The target was an ADP-ribosylglycohydrolase from Marinilabiliaceae.

Target sequence: MKGAIIGDIIGSAFKTDNTPDTNFQLFKPYSAYTDDTILTLATADSIINQKDQETTLKSWVRAFPKAGYRPAFLEWALSDDSAPYVSKGEGAARRISPIGFAAGSVEEALKEAEKSTKITHNIPERIKAAKAVAASIFICKSAGTKKEIKTFIGQAFDYDFSIKVEDWKNQKITPESDISPVQPALAAFMEASDFEEAIRLAIAIGGPSNTIACITGGLAEAYFKHIPKSITRRALARITPDMQAILTAFDKRYMSYSEQKQEA

Starting minibinder: MSEPERAIEIGAEAVADWRAAGVNLDDEAALERLEADRKGRLRANGIDDDELADIVNFNLVASKDLSHEQRIEHTRRRYRQVVG

Folding the sequences together gives this model.
Amino acid sequence: MKGAIIGDIIGSAFKTDNTPDTNFQLFKPYSAYTDDTILTLATADSIINQKDQETTLKSWVRAFPKAGYRPAFLEWALSDDSAPYVSKGEGAARRISPIGFAAGSVEEALKEAEKSTKITHNIPERIKAAKAVAASIFICKSAGTKKEIKTFIGQAFDYDFSIKVEDWKNQKITPESDISPVQPALAAFMEASDFEEAIRLAIAIGGPSNTIACITGGLAEAYFKHIPKSITRRALARITPDMQAILTAFDKRYMSYSEQKQEA
Amino acid sequence: MSEPERAIEIGAEAVADWRAAGVNLDDEAALERLEADRKGRLRANGIDDDELADIVNFNLVASKDLSHEQRIEHTRRRYRQVVG
Repeated sequence: MKGAIIGDIIGSAFKTDNTPDTNFQLFKPYSAYTDDTILTLATADSIINQKDQETTLKSWVRAFPKAGYRPAFLEWALSDDSAPYVSKGEGAARRISPIGFAAGSVEEALKEAEKSTKITHNIPERIKAAKAVAASIFICKSAGTKKEIKTFIGQAFDYDFSIKVEDWKNQKITPESDISPVQPALAAFMEASDFEEAIRLAIAIGGPSNTIACITGGLAEAYFKHIPKSITRRALARITPDMQAILTAFDKRYMSYSEQKQEA
Repeated sequence: MSEPERAIEIGAEAVADWRAAGVNLDDEAALERLEADRKGRLRANGIDDDELADIVNFNLVASKDLSHEQRIEHTRRRYRQVVG
């Protein structure tokens, strides 16, 4: 599940300039984890340590309150209120990749994505978005093809795969746009031939570049089963040792590709 | 002292100098200039490894939840986890 974290960190440098060409340097001195990384790690922590996910999300946000949360999300996380809080924001799709990797079936991925999303965003469109990402990651993990993902997601969730990366780029979406990051992220993933290209396409779209790249990174990791070691080292040098420990423990339990056999 | 440990120490000294000069480390343009200066210091000390220079950059990351000292200590611990 490190692909989502790597995508967030690389994409974080482009939030103030969302129109780079595809030939940019992946890392800037200010490339950093954001709230997307914190929430992804909290989700993973709840899974590997069998903790209540709401409590775990709030605990991680309280430990890292300055990671860049939307104000309403931060207010909910700092409160004792258990009710789902808002109709706005990207929902759970940006934190959902651990659920896709941990699932034992597509049905489990869908069920756990809904349960996770309802903690913060009990909204049909946000639940649909999280389900689509979790199911796609499970299909990739299970040696599914891009065609199988298009068929499943197109039928189950009515997503339009005819909209390409170039079309998304021409829409000039911004972080303030009311456009789900899931469809641009799927487009970047579908058009990429490796992990690095997937991230570059996700960022070239513009808009909430860290979130689009976070979702794309999870999909690309699951599908390509390889991330260049230089990219991994540079990105993960920007997280704390305790964050790395959660990532390593999760990947050891749930990652079944050749890169997992080489970890030591 | 190993080359990675020297690189971390040189980077920590650069950041300390910048803080003493009152540089705003939340300013992205300032961080680009400070990174260029840090890389220059590494070369002057015989460290000409761009990947190593980038890996020890954690002490310049603008995480507002970590103190400067926490960032340096985390960089040392993390590098030992990866290299050791």

Nothing here was measured experimentally; all structures and binding effects were computational predictions.

The binder mutation I55V, in helix 3, underperformed the starting design in silico. Ile55 had rested against target Arg233 and Ala237, whereas valine, one carbon smaller, only grazed Ala237. The lost packing probably explained the decline, and the starting design remained the running best.

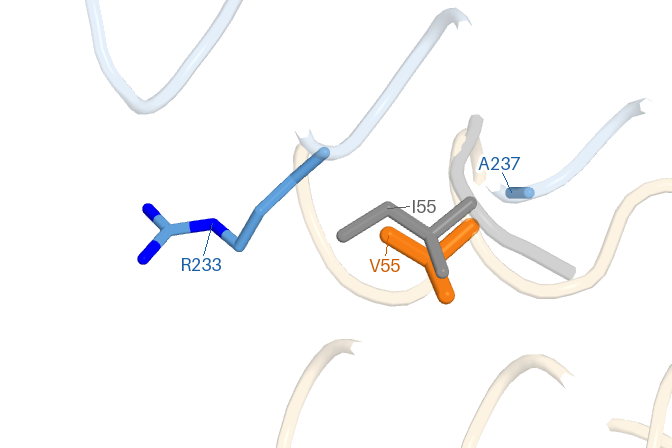
I55V beside target Arg233 and Ala237, with the old side chain in gray, the new one in orange and target residues in blue. These views use one predicted model apiece and draw its polar contacts as dashes; the text counts only contacts that most of the models share.

E35F in helix 2, paired with I55F, was predicted to be severely damaging. Binder Glu35 had lain against target Pro29, and Ile55 against Arg233 and Ala237. The mutant could not be placed reliably on the target, so crowding by either ring remained a guess. Neither mutation was kept.

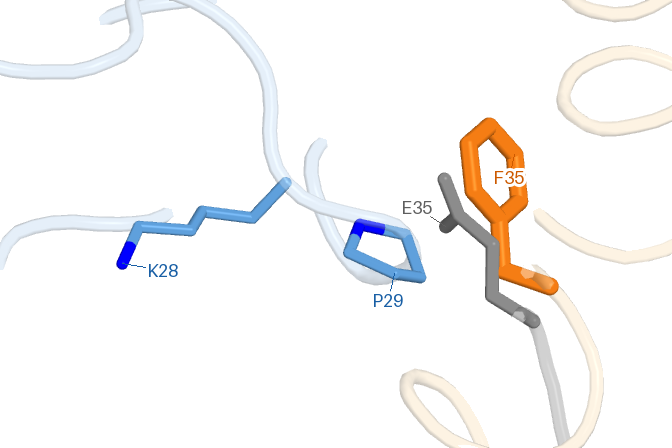
E35F with target Lys28 and Pro29.

The helix 3 mutations E51K and V61I were strongly disfavored by the calculation and dropped. Binder Glu51 had formed a salt bridge with target Arg233; lysine put a positive charge beside that arginine, which also lost its packing with binder Ile55 and Val82. Position 61 had no consistent target contact in either form, making repulsion the likelier cause.

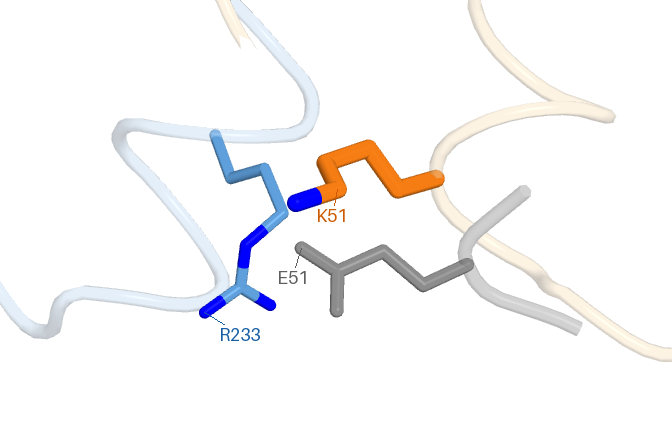
E51K near target Arg233, with the old binder superimposed on the new pose.

A design with E28K in helix 2 and V82I in helix 4 outperformed the running best in silico. Binder position 28 leaned on target Tyr30 with either charge. Val82 had reached only target Arg233, while isoleucine also met Leu236 and Ala237. This broader nonpolar contact plausibly helped, although the mutations were not tested separately. Both were carried forward.

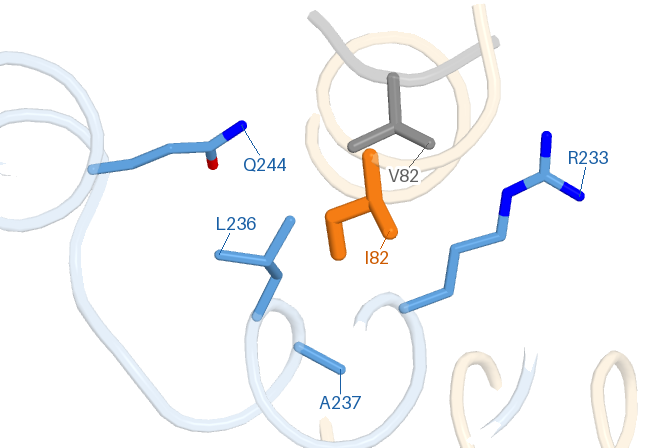
V82I with target Arg233, Leu236, Ala237 and Gln244.

R19L, in helix 1, was predicted to be advantageous and joined the running best. Neither side chain consistently touched the target, so direct contact did not explain the gain. Elsewhere, binder Asn59 acquired a hydrogen bond to the backbone of target Ala237, and binder Gln81 regained its packing against Pro241, suggesting an indirect effect.

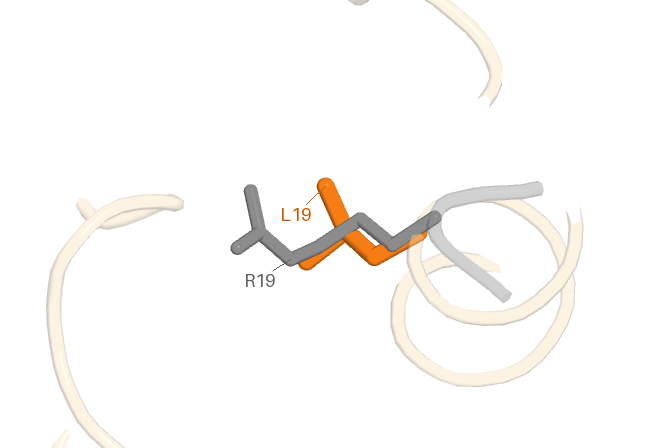
R19L, with no target residue near enough to draw.

The calculation disfavored E32W in helix 2 combined with D54E in helix 3, and both were discarded. Tryptophan spread across target Gln25, Lys28, Pro29 and Tyr30 but gave up the hydrogen bond from Glu32 to Tyr30. Binder Glu54 kept a salt bridge to target Arg234 while losing the packing there and the bridge to Arg238. The extra aromatic surface apparently could not offset these losses.

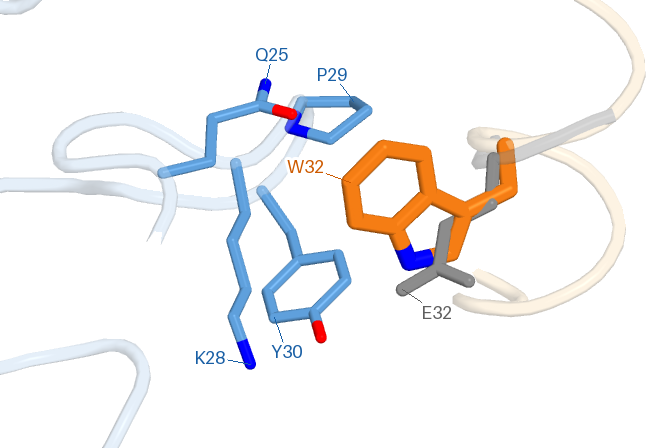
E32W with target Gln25, Lys28, Pro29 and Tyr30.

E51Q, together with Q81M in helix 4, underperformed badly in silico and was not retained. Neutral Gln51 lost both the salt bridge to target Arg233 and the hydrogen bond to Ser230. Binder Met81 lay against target Pro241 and Gln244 without the earlier backbone hydrogen bond to Gln244, and the binder shifted. As with E51K, the result suggested that the negative charge at position 51 mattered.

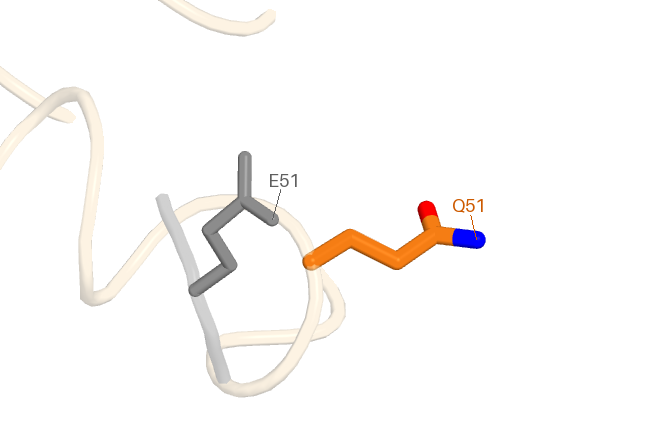
E51Q, with the old binder overlaid on the new pose and no target residue close enough to show.

I82P was predicted to be highly damaging, so isoleucine stayed. Packing against target Arg233, Leu236 and Ala237 gave way to a faint touch on Gln244. Binder Asp54 also lost its bridge to Arg238, and Asn59 its bond to Ala237. Proline lacks the amide hydrogen that a helix uses for backbone bonding, so it may have distorted the end of helix 4 as well.

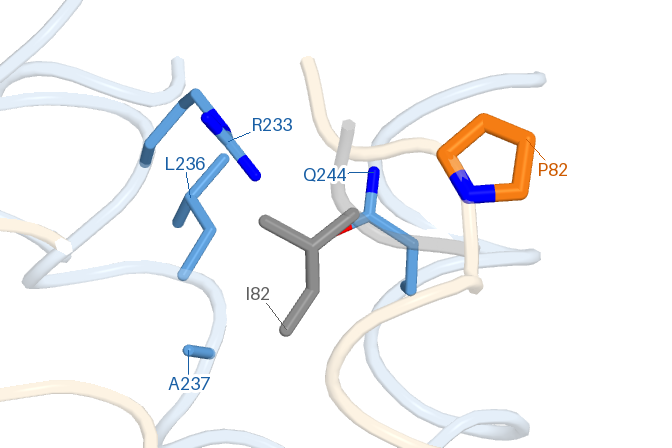
I82P with target Arg233, Leu236, Ala237 and Gln244.

Two helix 2 mutations, L31V and E35L, were heavily disfavored by the calculation and set aside. Binder Leu31 had covered target Pro29 and Tyr30, but the shorter valine reached only Tyr30. Leu35 still met Pro29. The binder moved and its Glu32 lost hold of both residues, suggesting that the pair had unsettled helix 2 on this target loop.

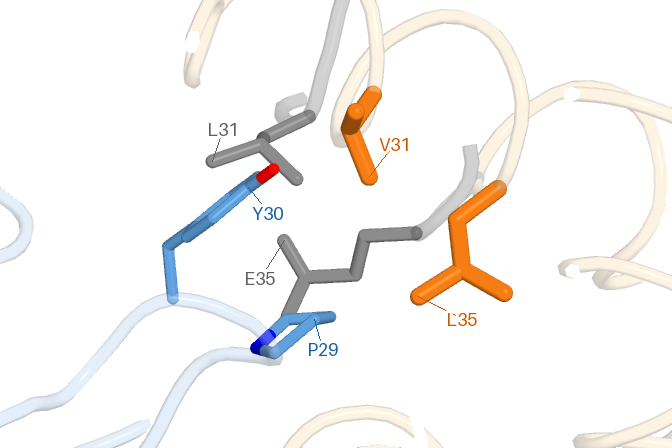
L31V and E35L with target Pro29 and Tyr30, the old binder superimposed on the new pose.

With L31I and D54G, the design greatly underperformed the running best in silico and was abandoned. Binder Ile31 preserved the contacts with target Pro29 and Tyr30. Gly54, having no side chain, surrendered the salt bridges to target Arg234 and Arg238, and the pose changed. Losing the charge and loosening helix 3 with glycine seemed the likelier explanation, though L31I could have contributed.

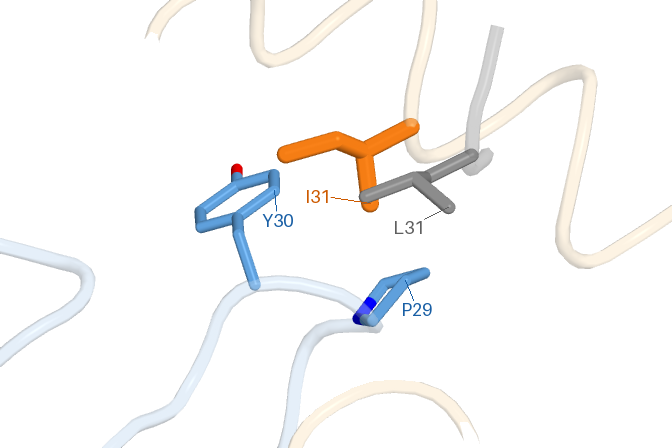
L31I with target Pro29 and Tyr30.

The loop mutation D26E plus I55V was predicted to be tolerated, leaving performance about level and the running best unchanged. Neither acid at binder position 26 engaged the target consistently. This time Val55 maintained contact with both target Arg233 and Ala237, so the earlier cost of valine apparently depended on the surrounding sequence.

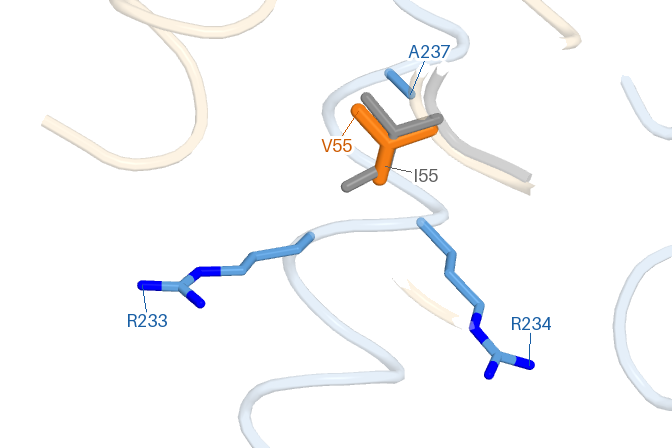
I55V with target Arg233, Arg234 and Ala237.

N59Q in helix 3 and V83Y in helix 4 were favored by the calculation, and both entered the running best. Glutamine preserved the hydrogen bond to the backbone of target Ala237, and tyrosine, like valine, lay against Arg233. Binder Ile55 gained contact with target Arg234, while Asp54 lost its salt bridge there and Glu32 its packing against Pro29. An aromatic ring can pair well with arginine, but the contacts did not establish which mutation helped.

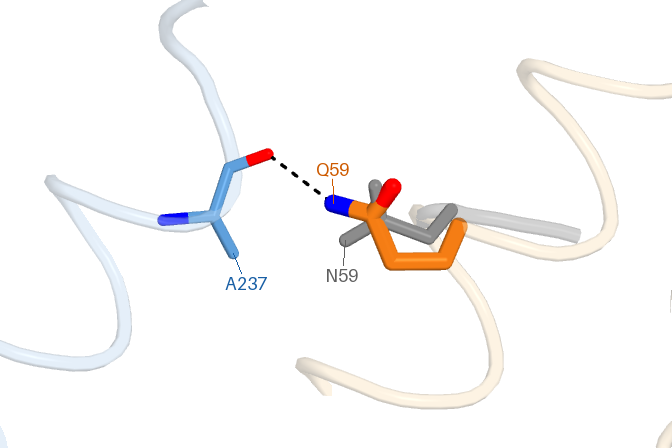
N59Q with target Ala237.

Combining E35M with F58Y in helix 3 was predicted to be very damaging, and neither was adopted. Binder Met35 still touched target Pro29. Phe58 had nestled against target Ala237 and Arg238, whereas tyrosine merely brushed Ala237. The binder shifted, and its Glu51 lost packing with Ser230 and Arg233. The added hydroxyl may have fitted poorly where a plain ring had sat.

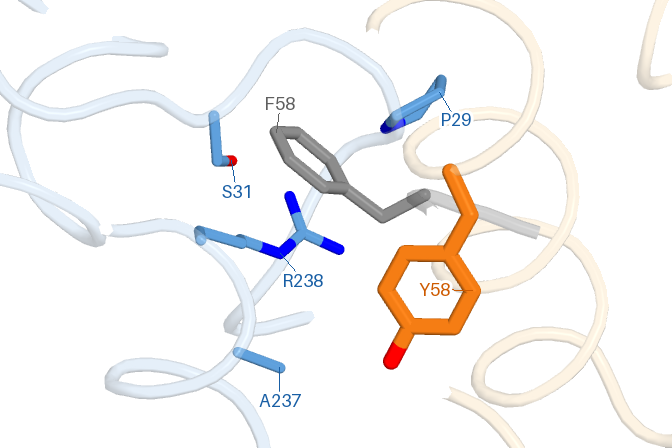
F58Y with target Pro29, Ser31, Ala237 and Arg238.

E35F with Q59A underperformed by a wide margin in silico and was rejected. Binder Phe35 stayed on target Pro29, but alanine could not replace the hydrogen bond from Gln59 to the Ala237 backbone, and the pose moved. The missing bond was one possible cause. However, every design that made position 35 hydrophobic had fared much worse, so losing Glu35 may also have mattered.

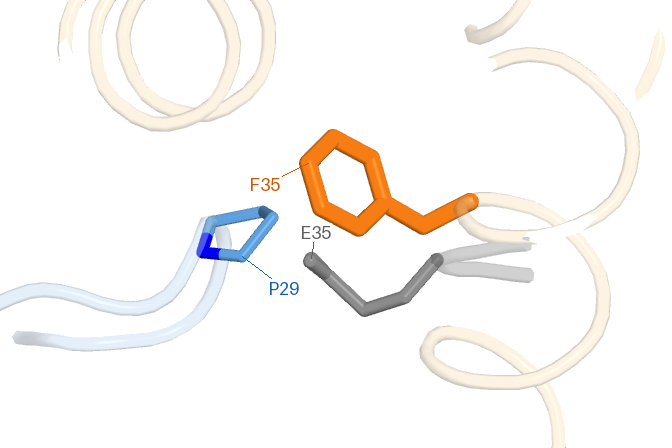
E35F with target Pro29, the old binder overlaid on the new pose.

The calculation strongly disfavored E32I with I82H, and the running best stood. Binder Glu32 had made a salt bridge to target Lys28 and a hydrogen bond to Tyr30; isoleucine offered only nonpolar contact with Pro29 and Tyr30. The more polar His82 scarcely reached target Arg233 and left Leu236 and Ala237. The binder was displaced, and either loss could have been responsible.

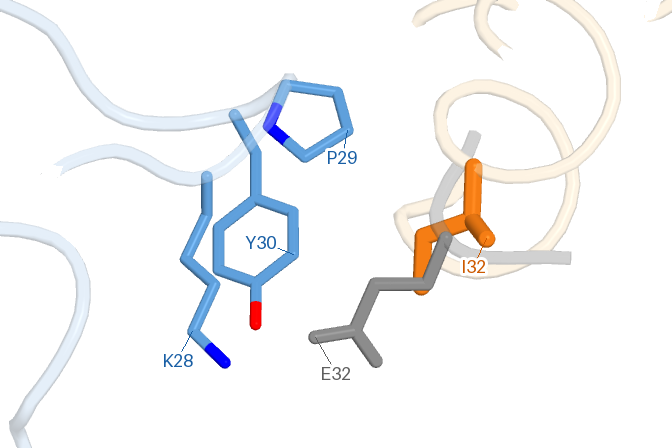
E32I with target Lys28, Pro29 and Tyr30.

E32R and Q59K together were predicted to be severely damaging and were not kept. Binder Glu32 had bonded to target Lys28 and Tyr30, and Gln59 to the Ala237 backbone. No dependable placement emerged for the mutant, so its contacts were unknown. Repulsion between binder Arg32 and target Lys28 was one possibility.

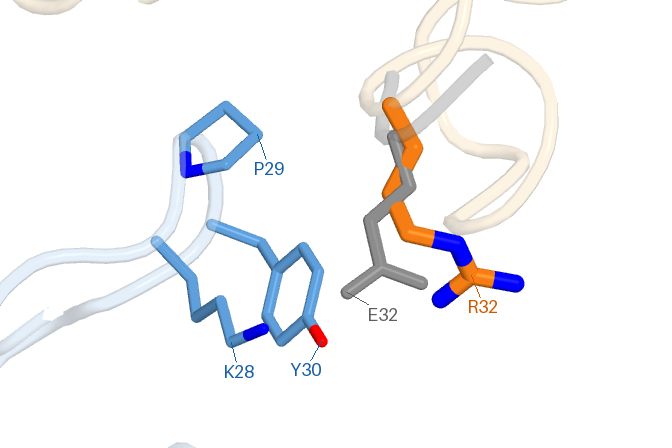
E32R with target Lys28, Pro29 and Tyr30, the variant superimposed on the earlier design's pose.

The best design overall carried R19L, E28K, N59Q, V82I and V83Y. It far outperformed the starting design in silico, and its interface was predicted with confidence.

Final sequence: MSEPERAIEIGAEAVADWLAAGVNLDDKAALERLEADRKGRLRANGIDDDELADIVNFQLVASKDLSHEQRIEHTRRRYRQIYG

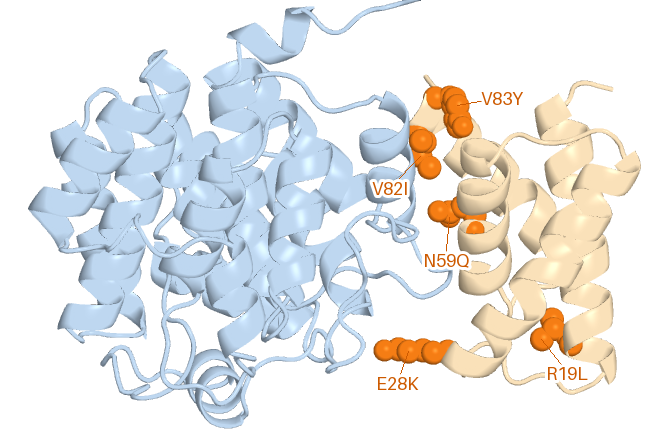
The final complex, with the target in pale blue, the binder in pale orange and side chains that differ from the start as orange spheres.

Along the target stretch from Ser230 to Arg238, the predictions favored acidic side chains beside close nonpolar packing. Binder Glu51 and Asp54 paired with Arg233 and Arg238, while Ile55, Phe58 and Ile82 gathered around Ala237 and Tyr83 lay against Arg233. An amide at binder position 59 bonded to the target backbone, as did Arg78, which also joined Gln81 in contacting target Pro241 and Gln244. On the target loop from Lys28 to Tyr30, the preferred binder had leucine at 31, glutamates at 32 and 35, and lysine at its own position 28. Away from the interface, leucine was favored over arginine at 19.

The predictions argued against proline at binder position 82 and, depending on context, valine at 55. They also disfavored designs that removed the acids at 32, 35, 51 or 54, lengthened Asp54, lost the amide at 59, replaced Leu31, or introduced Phe55, Tyr58 or His82. Those warnings came from paired mutations, so the individual costs remained uncertain.